A phenylalanine on a helix of the target offers its ring to an approaching binder, with a histidine and several greasy side chains on a second helix. The target is a DUF4351 domain-containing protein from Iningainema tapete, and the binder is a nanobody. All structures and outcomes here are computational predictions, not experimental measurements.

Target sequence: MFQDIIEEGRKLEATIIVLRVATHRFGTFDSNLELRIRELTTAQLEDFNEALFVDFSYTADLAAWLEEHGN

Starting nanobody: EVQLQASGGGLVQPGGSLRLSCAASGITGTVLGMSWYRQAPGKQREVVATILSDGKPLYQDSVEGRFTISRDMAKNTVYLQMNSLKPEDTAVYFCNAFILDYEVEDYWGQGTQVTVSS

Folding the sequences together gives this model.
């Protein structure tokens, strides 16, 4: 029970941070993209965060990454 | 106010080494990541290496194995050790930090010139 809550809380915090970084870099983006980011697993979210720091230049890069590596 | 001070650039022969430093001051939030970027004349600025908040280093393919990013938590300083330098590494190098305080903001240091030439 508590460990499940802790893991879900860590994922939620990481998701919020990623969304804030992405919003800072690209401004508003498609709510469909936001929903897809929120659906990522913890492992996918870590990979997405890394791509945010080394790969993405445009919002289209986010969509392409999610299409290739997301669910 | 967050300030980043980059230094350590210079002129070096191919195969040589340099160590860049980026000293950070005025940080009141959480550092999400710190990066080195470079920009050669006529080219777009590109990320070279990033160190994430958990200490994980990330590298551009062309520098992996030759460059090492590291940090000294006590000094709030990030380093880029550049070995086996090539003329293609010639660029102005900039450090950047993404910091979460209330909002996410990024900050840039002044550039430091790296020139690799015979």
């Amino acid at each position: 029970m508590f460990q499940d809550i802790i893991e879900e809380g860590r994922k939620l915090e990481a998701t919020i941070i990623v969304l804030r970084v992405a919003t800072h870099r690209f401004g508003t983006f498609d709510s469909n993209l936001e929903l897809r980011i929120r659906e990522l697993t913890t492992a996918q979210l870590e990979d997405f965060n890394e791509a945010l720091f080394v790969d993405f230049s445009y919002t289209a890069d986010l969509a392409a990454w999610l299409e290739e590596h997301g669910n | 106010e967050v300030q980043l001070q980059a230094s350590g650039g210079g002129l070096v022969q191919p195969g040589g080494s340099l160590r860049l430093s980026c000293a950070a001051s005025g940080i009141t939030g959480t550092v999400l990541g710190m990066s080195w970027y470079r920009q050669a004349p006529g080219k777009q600025r590109e990320v070279v290496a990033t160190i994430l908040s958990d200490g994980k280093p990330l590298y551009q393919d062309s520098v992996e194995g030759r460059f090492t990013i590291s940090r000294d938590m006590a000094k709030n300083t990030v380093y880029l050790q550049m070995n086996s330098l090539k003329p293609e590494d010639t660029a102005v190098y900039f450090c950047n930090a993404f910091i979460l305080d209330y909002e996410v903001e990024d900050y840039w240091g002044q550039g430091t010139q790296v020139t690799v030439s015979s």

Numbering runs sequentially along each chain, without an antibody scheme. The phenylalanine is the target's Phe53, initially met by the binder's Thr50, Leu52 and Phe98, and the histidine is the target's His24. Each round alters the parent, meaning the best design so far.

The first round changes the binder's Ser53 to Asp in CDR2 and Val104 to Pro in CDR3, and the variant scores below the parent. Ser53 has no steady contact, but Val104 rests against the target's Arg20, Val21 and His24, with a backbone hydrogen bond to His24. Proline restricts the backbone and lacks an amide hydrogen, so it may disturb this arrangement. The variant has no reliable pose to inspect.

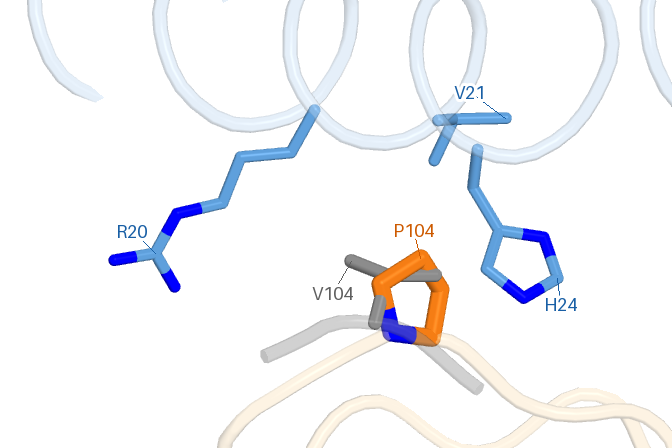
Val104 to Pro beside Arg20, Val21 and His24, with the old side chain gray, the new one orange and target residues blue. Throughout, dashed lines are the polar contacts of just the one model drawn; the discussion ignores those that don't recur across predictions.

Next come Gly33 to Glu in CDR1 and Phe98 to Met in CDR3. Predicted binding is reduced. Phe98 spans the target's Val21, His24, Arg25 and Phe53, which a flexible methionine may cover less well. Gly33 only grazes the target's Phe53, and glutamate could crowd that ring with a charge. With the pose uncertain, either could be responsible.

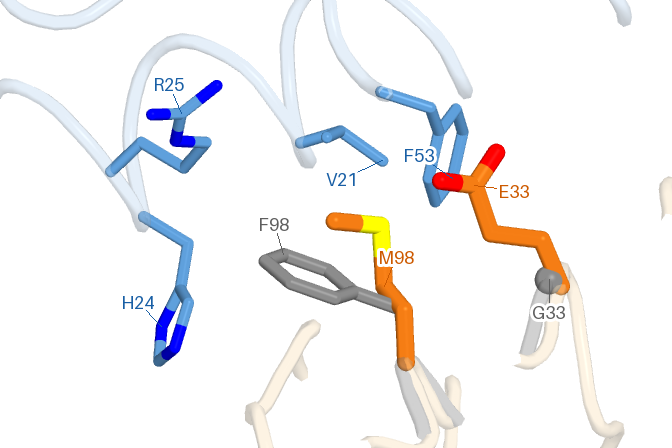
Phe98 to Met and Gly33 to Glu, overlaid on the parent's pose near Val21, His24, Arg25 and Phe53.

Leu32 to Ala in CDR1, paired with Leu100 to Ile in CDR3, scores below the parent. Leu32 leans on the target's Ile17, while Leu100 just brushes Ile17 and Arg20. Alanine may be too short to keep that hydrophobic contact, although the model cannot place this variant dependably.

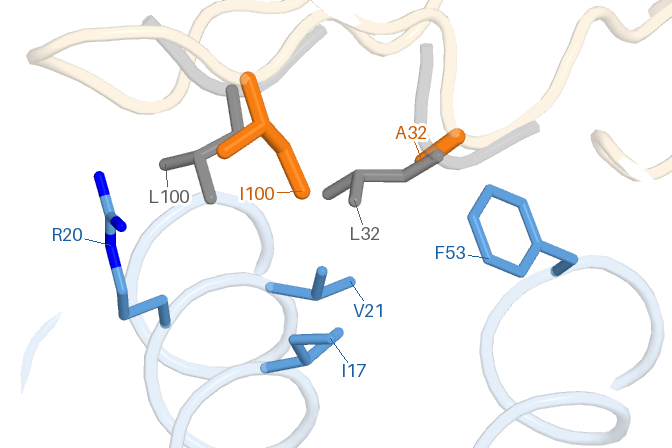
Leu32 to Ala and Leu100 to Ile near Ile17, Arg20, Val21 and Phe53.

Changing Leu52 to Asp in CDR2 reduces predicted binding. The leucine lies against the target's Phe53, and without it no convincing pose emerges. An aromatic ring is probably a poor partner for a carboxylate, and the target's nearby Glu50 may repel it too.

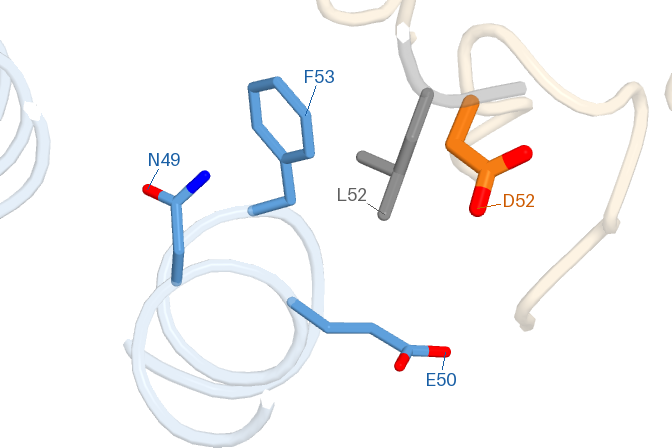
Leu52 to Asp near Asn49, Glu50 and Phe53.

With Leu32 to Lys and Leu52 to Ile, the design scores below the parent and its placement is doubtful. Lysine brings a charge toward the target's Ile17, while isoleucine stays hydrophobic but presents a different shape to Phe53. The pairing hides which matters more.

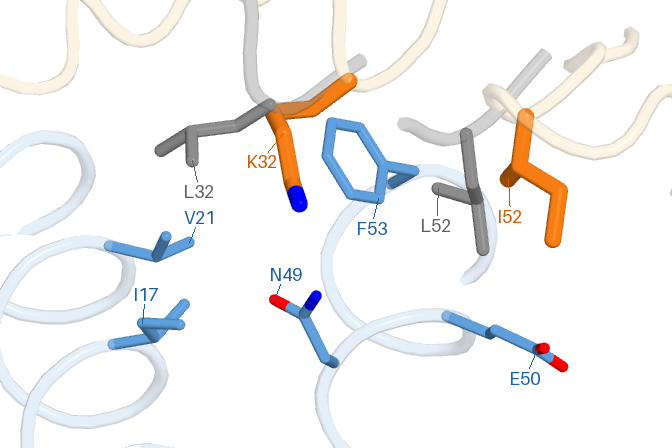
Leu32 to Lys and Leu52 to Ile near Ile17, Val21, Glu50 and Phe53.

The following round changes Asp106 to Leu in CDR3, and predicted binding is improved. The aspartate hydrogen-bonds to the target's His24, whereas leucine packs against it. Covering the histidine ring seems to be worth more here than a polar bond that competes with water. This design becomes the parent.

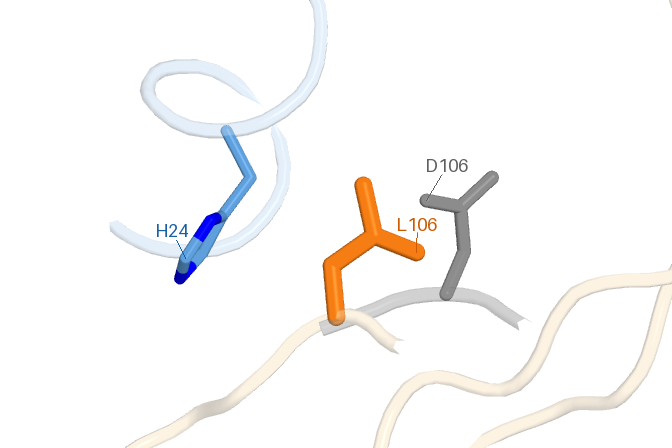
Asp106 to Leu beside His24.

Phe98 to Leu together with Val104 to Pro scores far below the new parent, with no trustworthy pose. In the parent, Phe98 reaches both target helices, and Val104 touches the target's Ile17 and Arg20 while keeping its backbone bond to His24. Losing the broad ring and constraining the loop could both hurt.

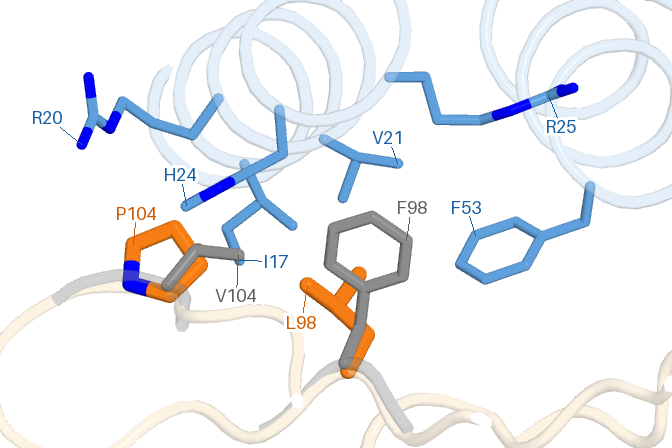
Phe98 to Leu and Val104 to Pro, overlaid on the parent's pose near Ile17, Arg20, Val21, His24, Arg25 and Phe53.

Thr30 to Asp in CDR1 leaves predicted binding essentially unchanged. Neither side chain makes a lasting contact with the target, so the new charge apparently has little to act on. The parent stays.

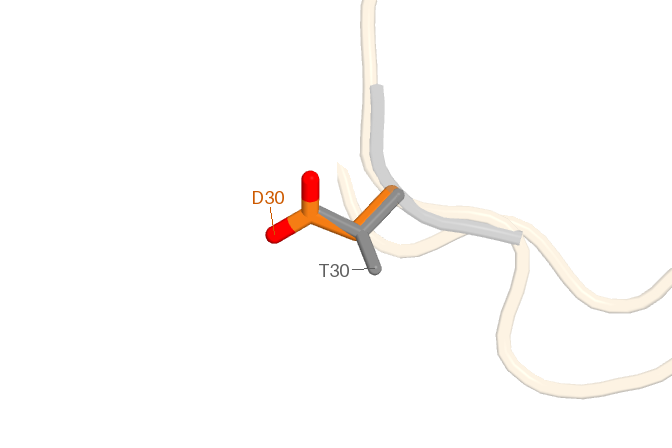
Thr30 to Asp, with no target residue close enough to draw.

Ser53 to Asp and Val104 to Pro return, now alongside Leu106, and predicted binding is sharply reduced. Again the pose is unresolved. The binder's Ser53 has no regular contact to lose, so suspicion falls mainly on Val104 and its backbone bond to the target's His24.

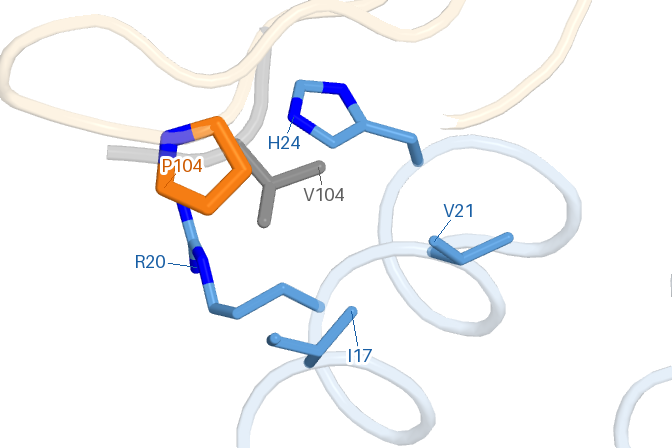
Val104 to Pro, overlaid on the parent's pose near Ile17, Arg20, Val21 and His24.

Tyr102 to Gly in CDR3, combined with Leu106 back to Asp, scores below the parent. Asp106 hydrogen-bonds to the target's His24 and also packs against it. Gly102 skims the target's Arg20, where the tyrosine had no steady contact, and the binder's Glu103 loses a salt bridge to that arginine. The result fits the earlier preference for leucine, though the glycine may contribute.

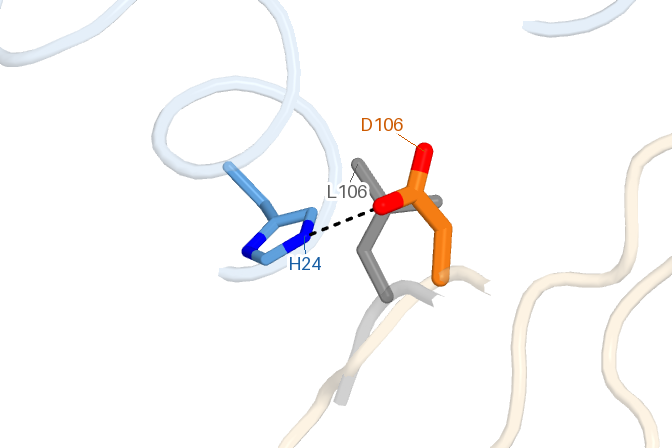
Leu106 to Asp beside His24.

Two CDR2 changes, Ser53 to Asp and Asp54 to Asn, score above the parent. Neither position holds a steady target contact before or after, so the contacts do not explain the gain. Both changes carry forward. Asp53 is evidently acceptable in this setting, which points further toward proline as the earlier problem.

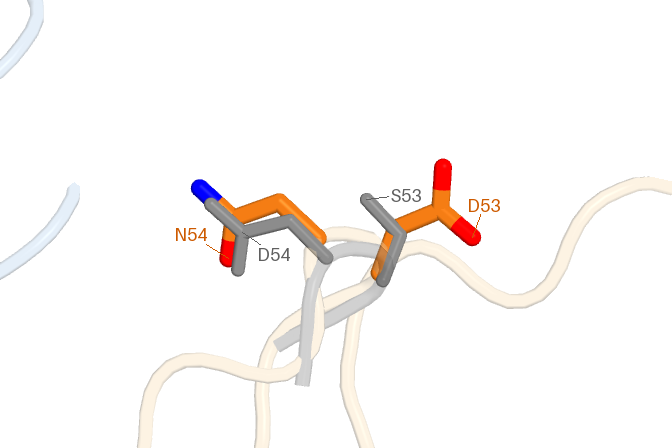
Ser53 to Asp and Asp54 to Asn, with no target residue close enough to draw.

When Thr30 to Asp is combined with Val104 to Pro, predicted binding is greatly reduced and no credible pose remains. The parent's Val104 contacts the target's Arg20 and His24, while Thr30 has no stable partner. Since Asp30 alone was neutral in the previous parent, proline is the likelier cause.

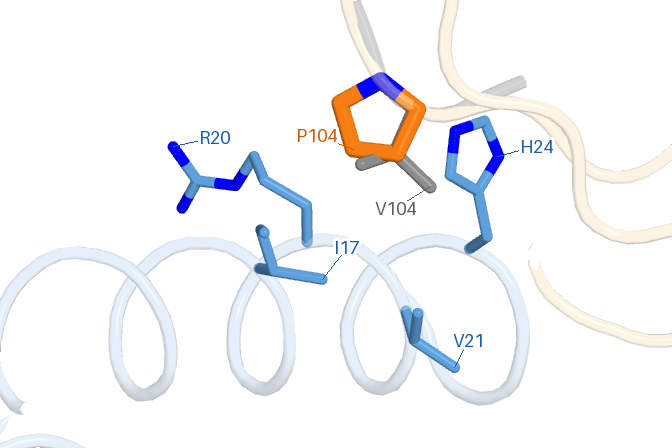
Val104 to Pro, overlaid on the parent's pose near Ile17, Arg20, Val21 and His24.

Thr30 to Asp with Tyr102 to Gly improves predicted binding. Asp30 now rests against the target's Met1, while position 102 has no steady contact as either residue. The inherited CDR2 changes also engage: Asp53 hydrogen-bonds to the backbone of the target's Met1 and Phe2, and Asn54 packs against Gln3. These contacts with the start of the target chain may explain the gain, but neither change can take sole credit. Both enter the parent.

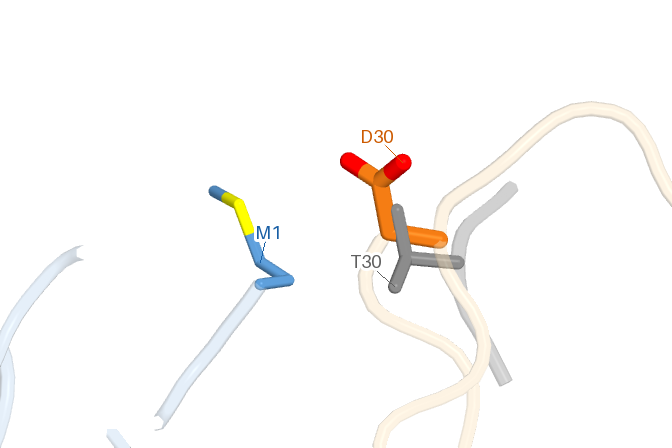
Thr30 to Asp beside Met1.

On this parent, Phe98 to Leu and Val104 to Pro are tried again, and they score far below it. Phe98's contacts with the target's Val21, His24, Arg25 and Phe53 are at stake, along with Val104's backbone bond. The variant cannot be placed with confidence, suggesting that the added contacts elsewhere do not compensate.

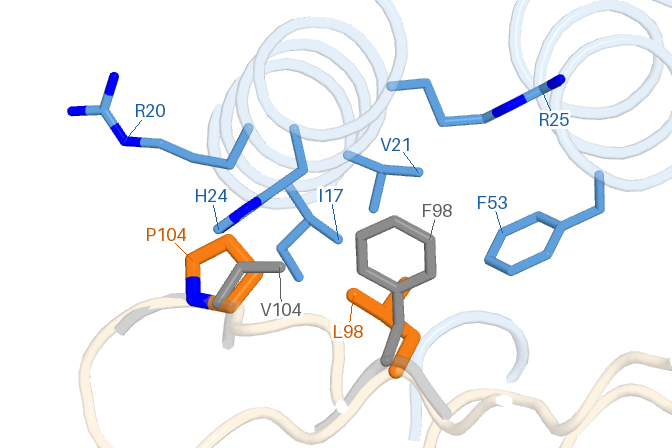
Phe98 to Leu and Val104 to Pro, overlaid on the parent's pose near Ile17, Arg20, Val21, His24, Arg25 and Phe53.

For Leu32 to Gln with Leu106 to Lys, predicted binding is much reduced. Leu32 now touches the target's Met1 as well as Ile17, and Leu106 covers His24. Both changes put polar groups where leucine supplied a greasy surface, a plausible reason why no dependable pose is found.

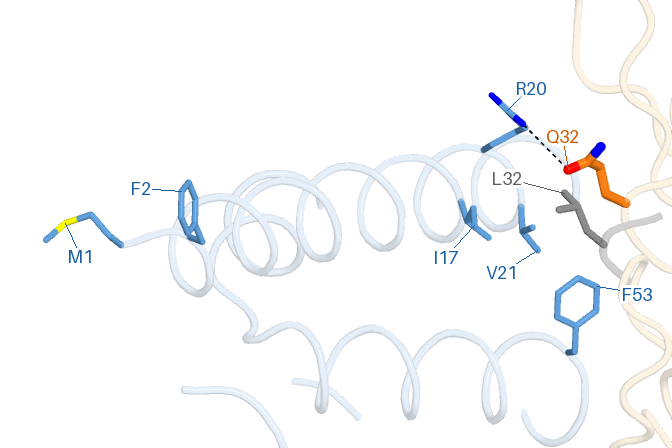
Leu32 to Gln near Met1, Phe2, Ile17, Arg20, Val21 and Phe53.

Val104 to Pro plus Leu106 to Asp scores far below the parent, leaving the pose undetermined. Both positions meet the target's His24, one through a backbone bond and the other through packing, so the pair may undermine two holds on the same residue.

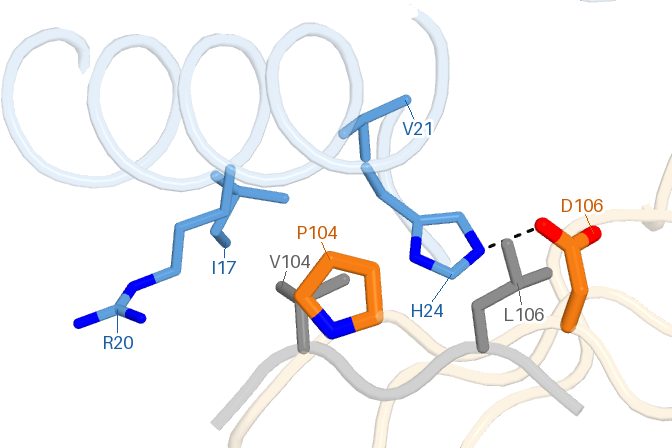
Val104 to Pro and Leu106 to Asp near Ile17, Arg20, Val21 and His24.

The best design overall carries Thr30 to Asp, Ser53 to Asp, Asp54 to Asn, Tyr102 to Gly and Asp106 to Leu. It scores far above the start, although its modelled interface is only moderately confident.

Final nanobody: EVQLQASGGGLVQPGGSLRLSCAASGITGDVLGMSWYRQAPGKQREVVATILDNGKPLYQDSVEGRFTISRDMAKNTVYLQMNSLKPEDTAVYFCNAFILDGEVELYWGQGTQVTVSS

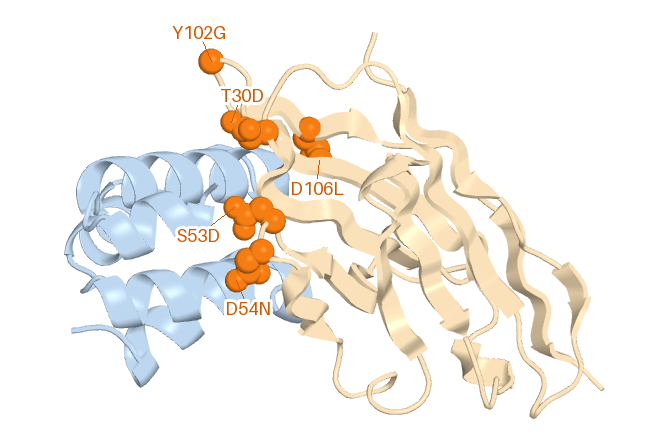
The final complex, with the target pale blue, the binder pale orange and side chains that differ from the start as orange spheres.

The predictions favor a hydrophobic center on the binder: an aromatic ring at 98 bridging the target's Val21, His24, Arg25 and Phe53, leucine at 52 against Phe53, and leucine at 32 against Ile17 and Met1. Around the target's His24, they favor leucine over aspartate at 106, and a residue at 104, such as valine, that preserves the backbone bond.

At the rim, the model has the binder's Asp30, Asp53 and Asn54 meeting the target's first residues, and Lys56 forming a salt bridge with the target's Glu50. The framework's Val47 and CDR2's Leu58 cover the target's Val54, while the binder's Tyr37, Gln44 and Thr50 hydrogen-bond to Arg25, Tyr58 and the Phe53 backbone, respectively. Lys56 and these last five positions were never varied.

The predictions argue against aspartate at 52 or 106 and, less directly because the changes came in pairs, against small or polar residues at 32 and giving up the ring at 98. Above all, they disfavor proline at 104, which was never tested alone but scores below its parent in every combination tried.